Stepwise changes to a nanobody designed against a bacterial MoaD/ThiS family protein

The starting design was a 117-residue nanobody (VHH), modelled against a bacterial MoaD/ThiS family protein. All structures and outcomes described here came from structure prediction rather than measurement, and real binding may differ.

Target: MTIRVLNYIYDDKRELTIEADAPLRVRDILNRASIPLDLFGMAIAGGKVLLLDDLVPPGSEVRLIPPVGGG

Starting design: QVQLQESGGGLVQPGGSLRLSCAASGFIDDIVIMRWYRQAPGEEREFVAFIIMLGDLTNYADSVKGRFTISRDNGKNTLYLQMNSLKPEDTAVYFCVAYLDTPDTSWGQGTQVTVSS

Predicted starting complex, target first:
């Protein structure tokens, strides 16, 4: 089973596929994608906003978004 | 496919204002995030602002916070950049960029902003 990761934090390397047989936390996905956690704002999966400790199930597509609001 | 066309650039005095527009056409429902970048001669492109289509959430480069506002008009499929309190260091070509559901990215041609006495 896989998780398809679409990365909108950088302007390159927009797509990555991660092998996952169980749900992964967003933080684990970021670590596997070598994305520093301080560059992460939120993730979007299944039409829902996910934060660092939220789970992404196998077979999902997740979009990684840079920080928003406030500054 | 998405096509972008910027407009609204020009020459303005320091302290002045300009409003840039970016008209989007094509499969605009596929857009996930839109960004404004700028590039001065001999420099790398610099991030200015972005807006996420889901919820119209925004962020800005520190150099423009409080002076620039990104927004959009869903009825006209247009992204805006309102630029207030302009400084000579804001002089650059400004680019609108759309990032799609696929790995595709669409760039506009750019519009020149010049802040000079």
């Amino acid at each position: 089973m896989t998780i398809r990761v679409l990365n909108y934090i950088y302007d390159d390397k927009r797509e990555l596929t991660i092998e996952a047989d169980a749900p992964l936390r967003v933080r684990d996905i970021l670590n596997r994608a070598s994305i520093p956690l301080d560059l992460f704002g939120m993730a979007i999966a299944g039409g829902k906003v996910l934060l660092l400790d939220d789970l992404v199930p196998p077979g999902s597509e997740v979009r990684l978004i840079p920080p928003v609001g406030g500054g | 496919q998405v096509q972008l066309q910027e407009s609204g650039g020009g020459l303005v005095q320091p302290g002045g204002s300009l409003r840039l527009s970016c008209a989007a056409s094509g499969f605009i429902d596929d857009i996930v995030i839109m960004r404004w970048y700028r590039q001065a001669p001999g420099e790398e492109r610099e991030f200015v602002a972005f807006i996420i289509m889901l919820g119209d959430l925004t962020n800005y480069a520190d150099s423009v916070k409080g002076r620039f506002t990104i927004s959009r008009d869903n009825g006209k499929n247009t992204l805006y950049l309102q630029m207030n309190s302009l400084k000579p260091e804001d002089t650059a070509v400004y680019f609108c960029v759309a990032y799609l559901d696929t790995p595709d990215t669409s760039w506009g041609q750019g519009t020149q902003v010049t802040v000079s006495s």

Residues are numbered sequentially along each chain, not by an antibody scheme, and belong to the nanobody unless marked as the target's.

All three CDRs touched the target. In CDR1, V32 and I33 lay against target Y8, also reaching target R63 and P66 respectively, while R35 hydrogen-bonded to the backbone of target Y8. CDR2 followed the target's C-terminal strand and tail: F50, I52, L54 and L57 covered a nonpolar surface formed by target M42, I44, I65, P66 and V68, and T58 and N59 hydrogen-bonded to the tail's backbone. CDR3 gathered around target R14 and Y8, largely through backbone hydrogen bonds, and D101 formed a salt bridge with target R63. Each step was made on the running best and compared with it.

Step 1, I33M+T58Y, was computed to be favorable. M33 in CDR1 lay against target Y8 and P66 as isoleucine had, and Y58 in CDR2 kept the backbone-to-backbone hydrogen bond with target G69. The differences appeared elsewhere. Target D11 gained a salt bridge with R35, a hydrogen bond with Y99 and contact with framework Y37, while I52 lost touch with target V68 and L54 with target I44. The flexible methionine may have let the nanobody settle closer to the loop bearing target D11, but neither change was tested alone. Both were carried forward in the new running best.

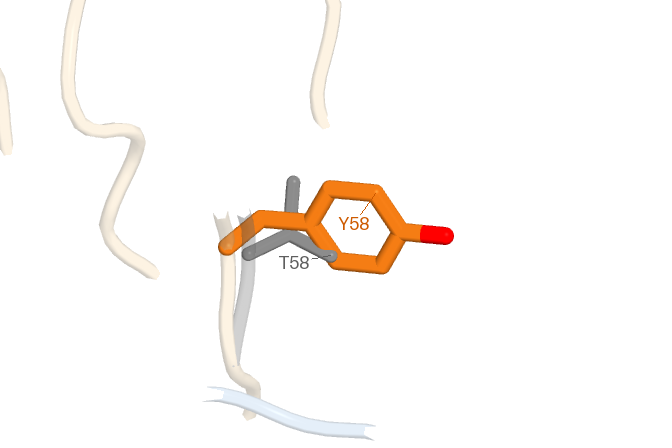
Close-up of T58Y with the old side chain in gray and the new one in orange; target residues, blue in these close-ups, are too distant to be drawn here. Dashes in these pictures mark polar contacts in a single prediction; the description keeps to bonds found in a majority of the models.

In step 2, I52N made the nanobody much less likely to bind, by the model. I52 in CDR2 had rested on target I65, in the C-terminal strand, and the variant could no longer be placed on the target with confidence. Asparagine is close to isoleucine in size, but its amide needs hydrogen-bond partners that a nonpolar surface probably could not supply. I52 was kept.

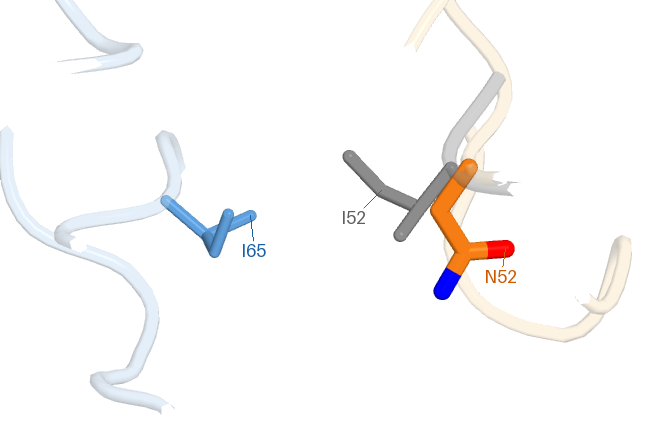
I52N beside target I65, with the variant laid onto the earlier design's pose.

Step 3 introduced F50W, which was computed to be strongly unfavorable. The CDR2 phenylalanine had lain against target P66 and V68, whereas tryptophan left the model without a reliable complex. Both side chains are aromatic and largely nonpolar, so the likely difficulty was fitting the larger indole against the target's tail. The change was discarded.

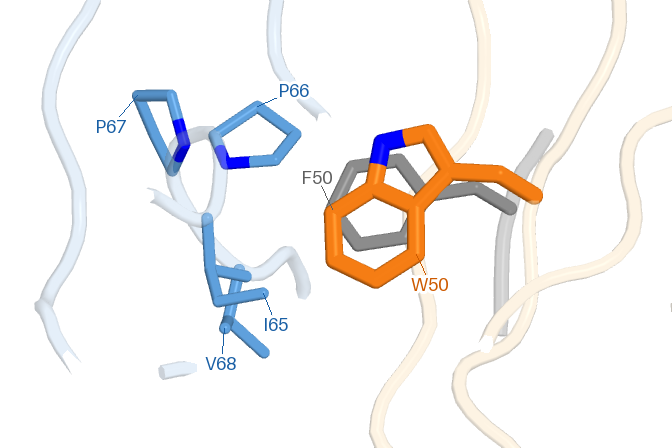
F50W with target I65, P66, P67 and V68.

L100D, in step 4, also left binding far less likely in the model. L100 in CDR3 had hydrogen-bonded to target Y8 and R14 through its backbone, and no dependable pose emerged with aspartate. Because aspartate has the same backbone groups, those contacts did not explain the result. Leucine may have helped shape the loop, or a charge may have been costly in a sheltered position. The running best was unchanged.

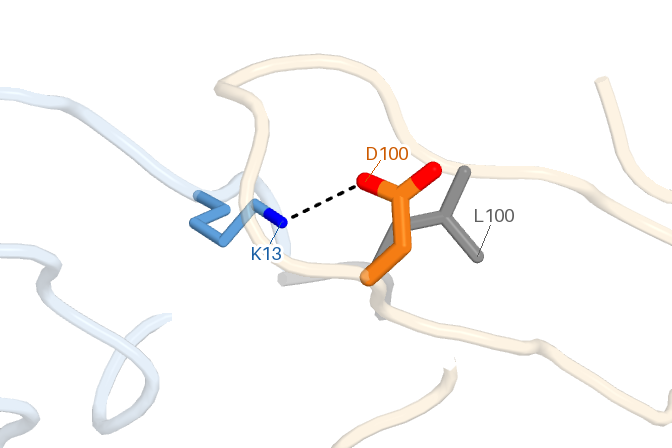
L100D shown with target K13.

Step 5 combined L57S+Y58T and was computed to be unfavorable. In CDR2, L57 had spanned target M42 and V68, but the short serine reached only target V68. Returning position 58 to threonine preserved the backbone bond to target G69, and D101 gained a backbone hydrogen bond to target R63. Losing the cover over target M42 was a plausible cause, although removal of the tyrosine could also have contributed. Neither change was retained.

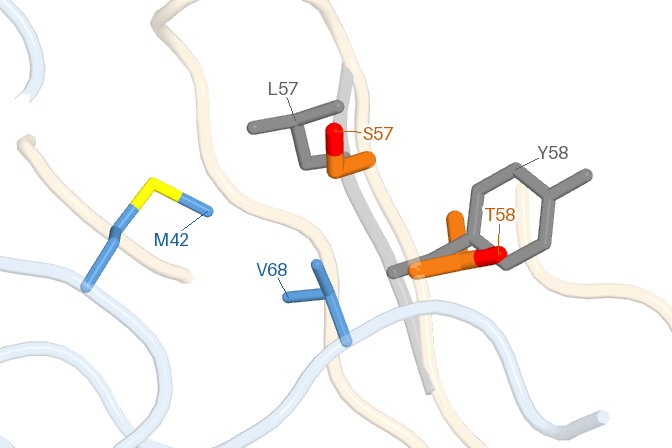
L57S+Y58T with target M42 and V68.

With N59S in step 6, the design became less likely to bind, by the model. N59 in CDR2 had hydrogen-bonded to the backbone of target P67 and leaned on target V68. Serine only grazed target P67, V68 and G69. Its hydroxyl can form hydrogen bonds, but it apparently fell short of the backbone that the longer amide had reached, and N59 stayed.

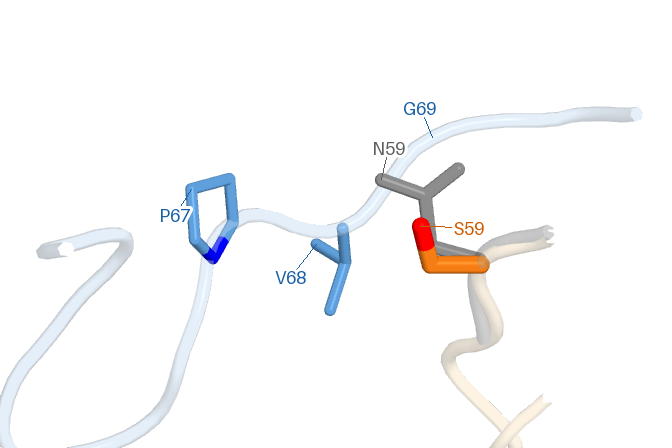
N59S alongside target P67, V68 and G69.

Step 7 tested V32Q, and the computed effect was highly unfavorable. V32 in CDR1 had sat against target Y8, and with glutamine the model found no convincing arrangement of the two proteins. A compact nonpolar side chain suits an aromatic neighbor, whereas glutamine may have been too long, too polar or both. Valine remained.

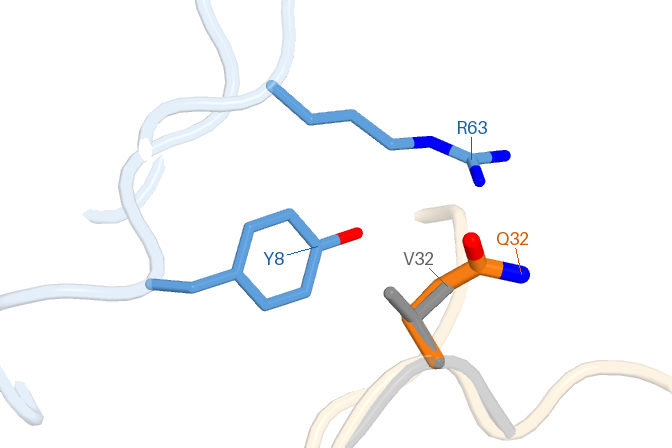
V32Q near target Y8 and R63, with the variant superimposed on the earlier design's pose.

In step 8, L54I+L57R left the modelled likelihood of binding about the same. L54 had no consistent target contact in the running best, and I54 merely brushed target I44. R57 lay across target M42 and V68 just as leucine had, presumably using the hydrocarbon part of its side chain. The two CDR2 changes might each have been neutral or might have cancelled, and the pair was not carried forward.

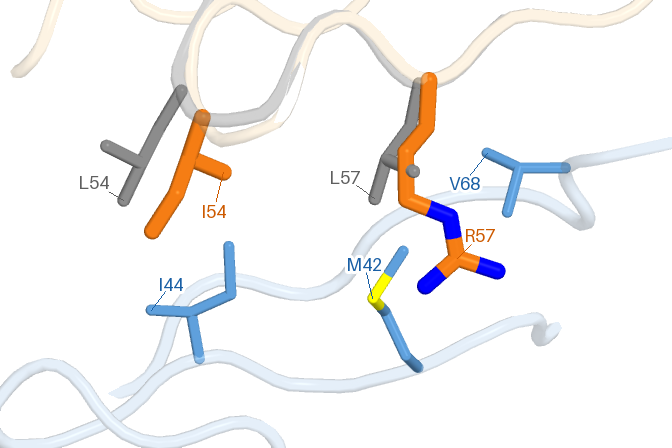
L54I+L57R with target M42, I44 and V68.

F50P+L100I, the changes of step 9, were computed to be very unfavorable. With no trustworthy pose, neither the contacts of F50 with target P66 and V68 nor the backbone bonds of L100 to target Y8 and R14 could be confirmed. Proline removes a backbone NH and may have distorted the strand leading into CDR2, while isoleucine branches closer to the backbone than leucine and may have disturbed CDR3. Either could have been responsible, and both were dropped.

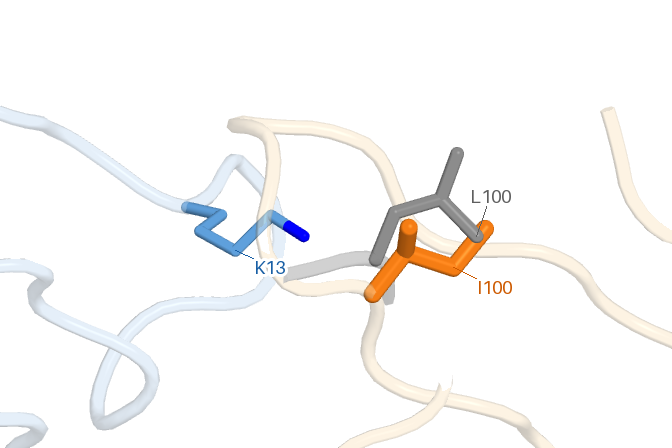
L100I shown with target K13.

Step 10 made the single change D104N, after which the model rated binding much less likely. D104 in CDR3 had hydrogen-bonded to target R14 through its backbone, and the variant had no well-defined position on the target. Asparagine keeps nearly the same shape but lacks the negative charge. That charge may have attracted the target arginine or stabilized the loop, although no salt bridge to the target had been seen here. D104 was retained.

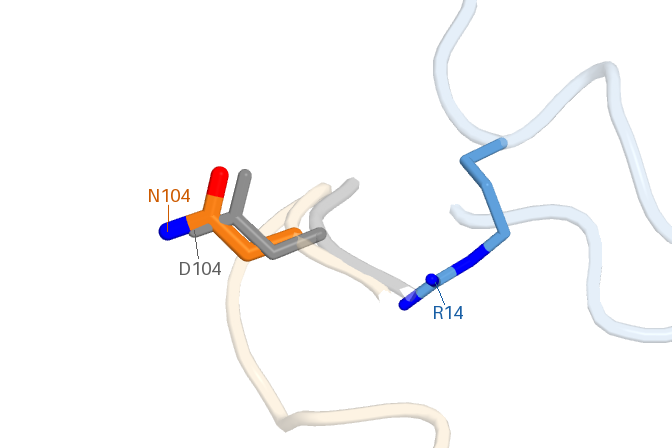
D104N beside target R14.

In step 11, L57R alone was computed to be favorable. Arginine preserved the contacts of leucine with target M42 and V68, and two CDR2 neighbors closed in, I52 on target M42 and L54 on target I44. Its long stem could plausibly cover the nonpolar surface while leaving the charged tip in water. Since the same change had brought no gain in step 8, L54I had probably offset it there. R57 joined the running best.

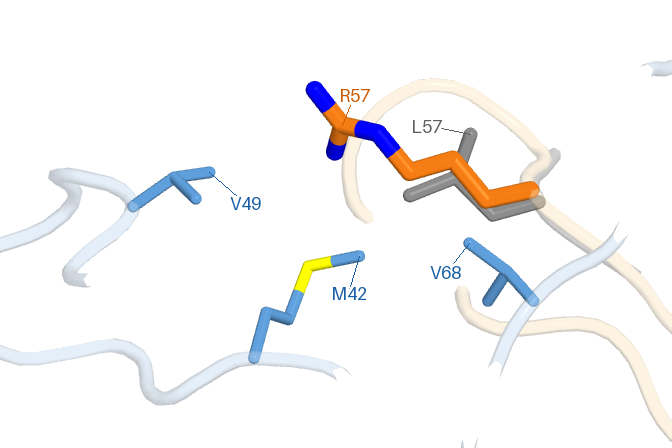
L57R with target M42, V49 and V68.

Step 12, I52V+N59Q, gave a design that the model judged less likely to bind. The shorter V52 still touched target M42 but no longer reached target I65. Q59 kept contact with target V68 but lost both the contact with target P67 and the hydrogen bond to its backbone. R35 also lost a hydrogen bond to the backbone of target I9. The two changes could not be separated, though the failure of both serine and glutamine to make the bond suggested that asparagine had the fitting length. Neither was adopted.

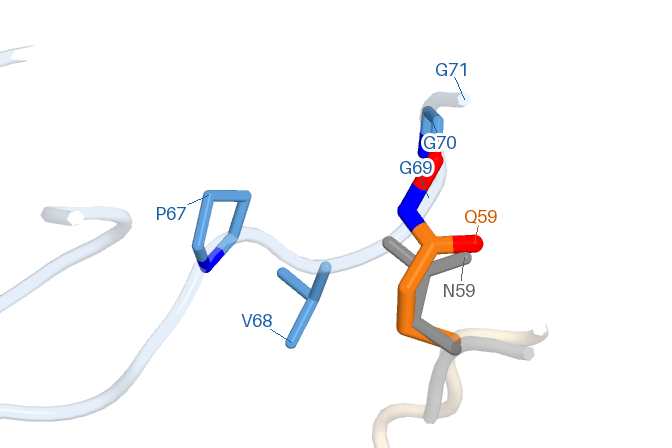
N59Q along the target's tail, from P67 to G71.

For V32I+Y58P in step 13, the computed outcome was sharply unfavorable. V32 had been touching target Y8 and R63, and Y58 had paired its backbone with target G69, but the variant could not be positioned reliably. Proline cannot donate a backbone hydrogen bond and restricts the chain, which may have broken the pairing with the tail. Isoleucine may equally have crowded position 32. The running best stood.

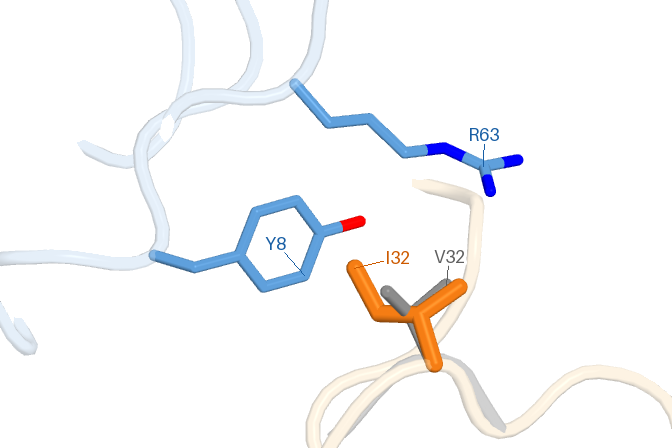
V32I near target Y8 and R63, with the variant laid onto the earlier design's pose.

Step 14 paired F50Q+T102K and made binding far less likely, by the model. No credible complex was obtained. Glutamine put a polar amide where phenylalanine had met the nonpolar target P66 and V68. Lysine added a positive charge at a CDR3 position whose backbone had bonded to target R14, itself positive. Either mismatch could have accounted for the result, and both changes were set aside.

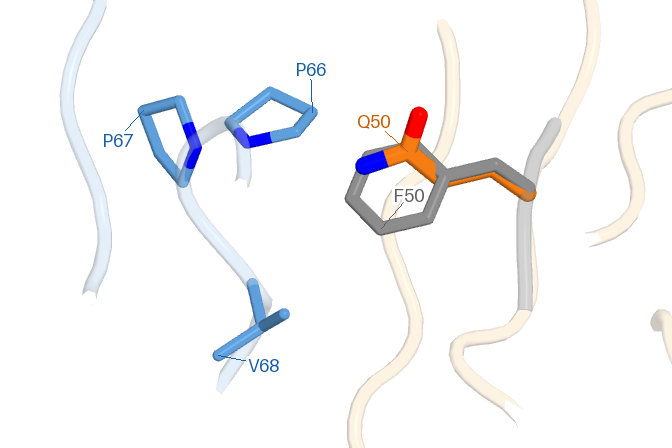
F50Q with target P66, P67 and V68, the variant overlaid on the earlier design's pose.

F50V, in step 15, was computed to be favorable. Valine made only glancing contact with target P67 and V68, where phenylalanine had pressed against target P66 and V68. Nearby, I52 regained target V68 and R57 extended to target G69, although N59 lost its contact with target V68. A smaller nonpolar side chain may have let the tail settle against the rest of CDR2, which would also fit the result with tryptophan. V50 was carried into the new running best.

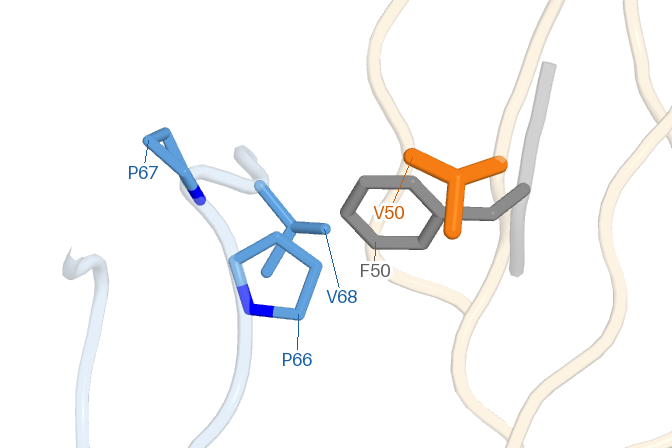
F50V with target P66, P67 and V68.

Step 16 brought L100Q+T105N, and the modelled chance of binding fell steeply. In CDR3, the backbone of L100 had bonded to target Y8 and the side chain of T105 to target R14. The double variant yielded no dependable pose. Asparagine may have misplaced the bond to the arginine, or the loop may have needed leucine, as step 4 had suggested. Neither change was kept.

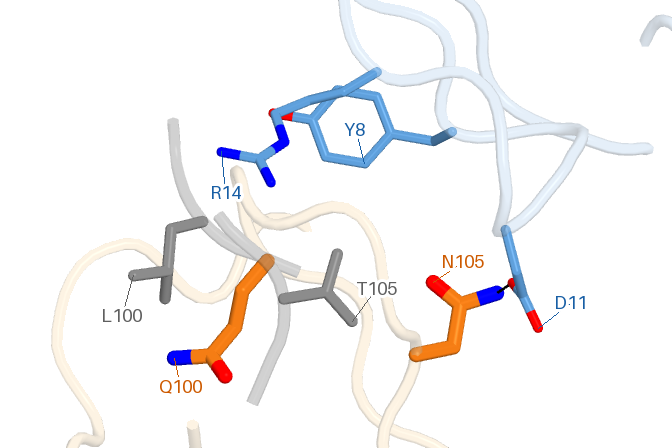
L100Q+T105N with target Y8, D11 and R14.

In step 17, V50N was computed to be strongly unfavorable. Although V50 had only lightly touched target P67 and V68, asparagine left the placement of the nanobody unresolved. The two residues are similar in size, so smallness alone was evidently insufficient. The position seemed also to require nonpolar character, whether for the target's tail or for the nanobody's own packing. V50 stayed.

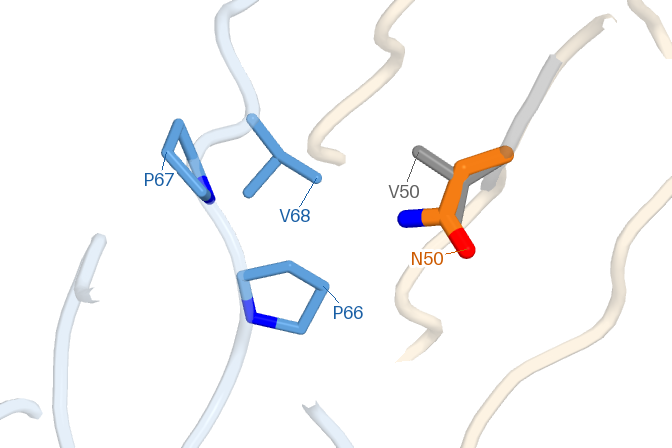
V50N near target P66, P67 and V68, with the variant placed on the earlier design's pose.

R35K in step 18 lowered the model's likelihood of binding. Lysine preserved the salt bridge from CDR1 to target D11 but lost the hydrogen bonds that arginine had made to the backbone of target Y8 and I9. The broad guanidinium group can serve several acceptors at once, which the lysine amine apparently could not do here. R35 was retained.

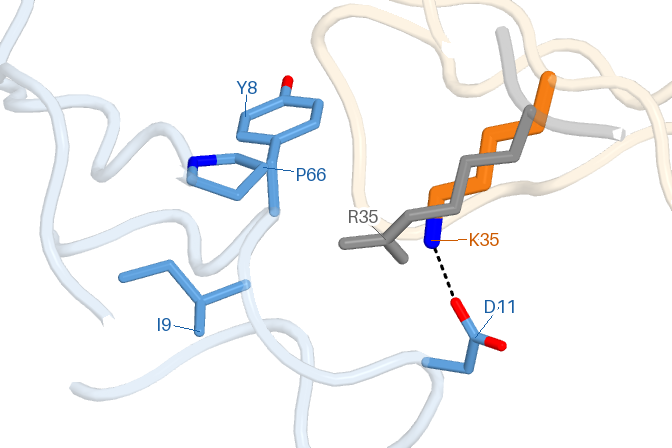
R35K with target Y8, I9, D11 and P66.

Step 19, I28T, was computed to be roughly neutral. Neither isoleucine nor threonine at this CDR1 position made a persistent contact with the target, which probably explained why the added polarity mattered little. The running best kept I28.

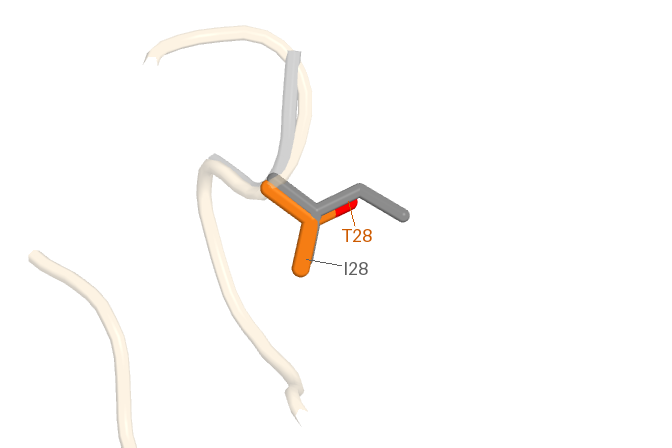
Close-up of I28T, with no target residue near enough to be drawn.

The best design overall was that of step 15, which differed from the start by I33M+F50V+L57R+T58Y. By the model it was far more likely to bind than the starting design, although its interface was predicted with only moderate confidence.

Final design: QVQLQESGGGLVQPGGSLRLSCAASGFIDDIVMMRWYRQAPGEEREFVAVIIMLGDRYNYADSVKGRFTISRDNGKNTLYLQMNSLKPEDTAVYFCVAYLDTPDTSWGQGTQVTVSS

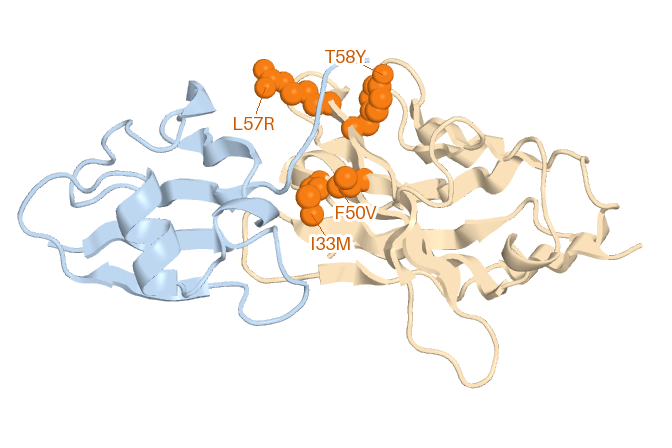
The whole final complex, with the target in pale blue, the nanobody in pale orange and the side chains that differ from the start as orange spheres.

Taken together, the predictions favored a binder that covered the nonpolar surface beside the target's tail while making closely fitted polar contacts with its N-terminal loop region. On the nonpolar side, they preferred isoleucine at 52 against target I65 and V68, leucine at 54 against target I44, a long-stemmed arginine at 57 across target M42 and V68, and a small nonpolar residue at 50. The tail itself was held by the backbone of position 58 at target G69 and by asparagine at 59 at target P67. On the other side, V32 and M33 flanked target Y8, and arginine at 35 joined target D11 to the neighboring backbone, with Y37, R45 and Y99 also engaging that aspartate. CDR3 met target Y8 and R14 largely through its backbone and fared best with L100 and D104 in place.

The predictions disfavored polar side chains at 32, 50 and 52, extra bulk at 50, a shorter residue at 59, lysine at 35, aspartate at 100 and loss of the negative charge at 104. Proline at 50 or 58, serine at 57, glutamine at 59 and the other CDR3 substitutions were also suspect, though each was seen only alongside another change.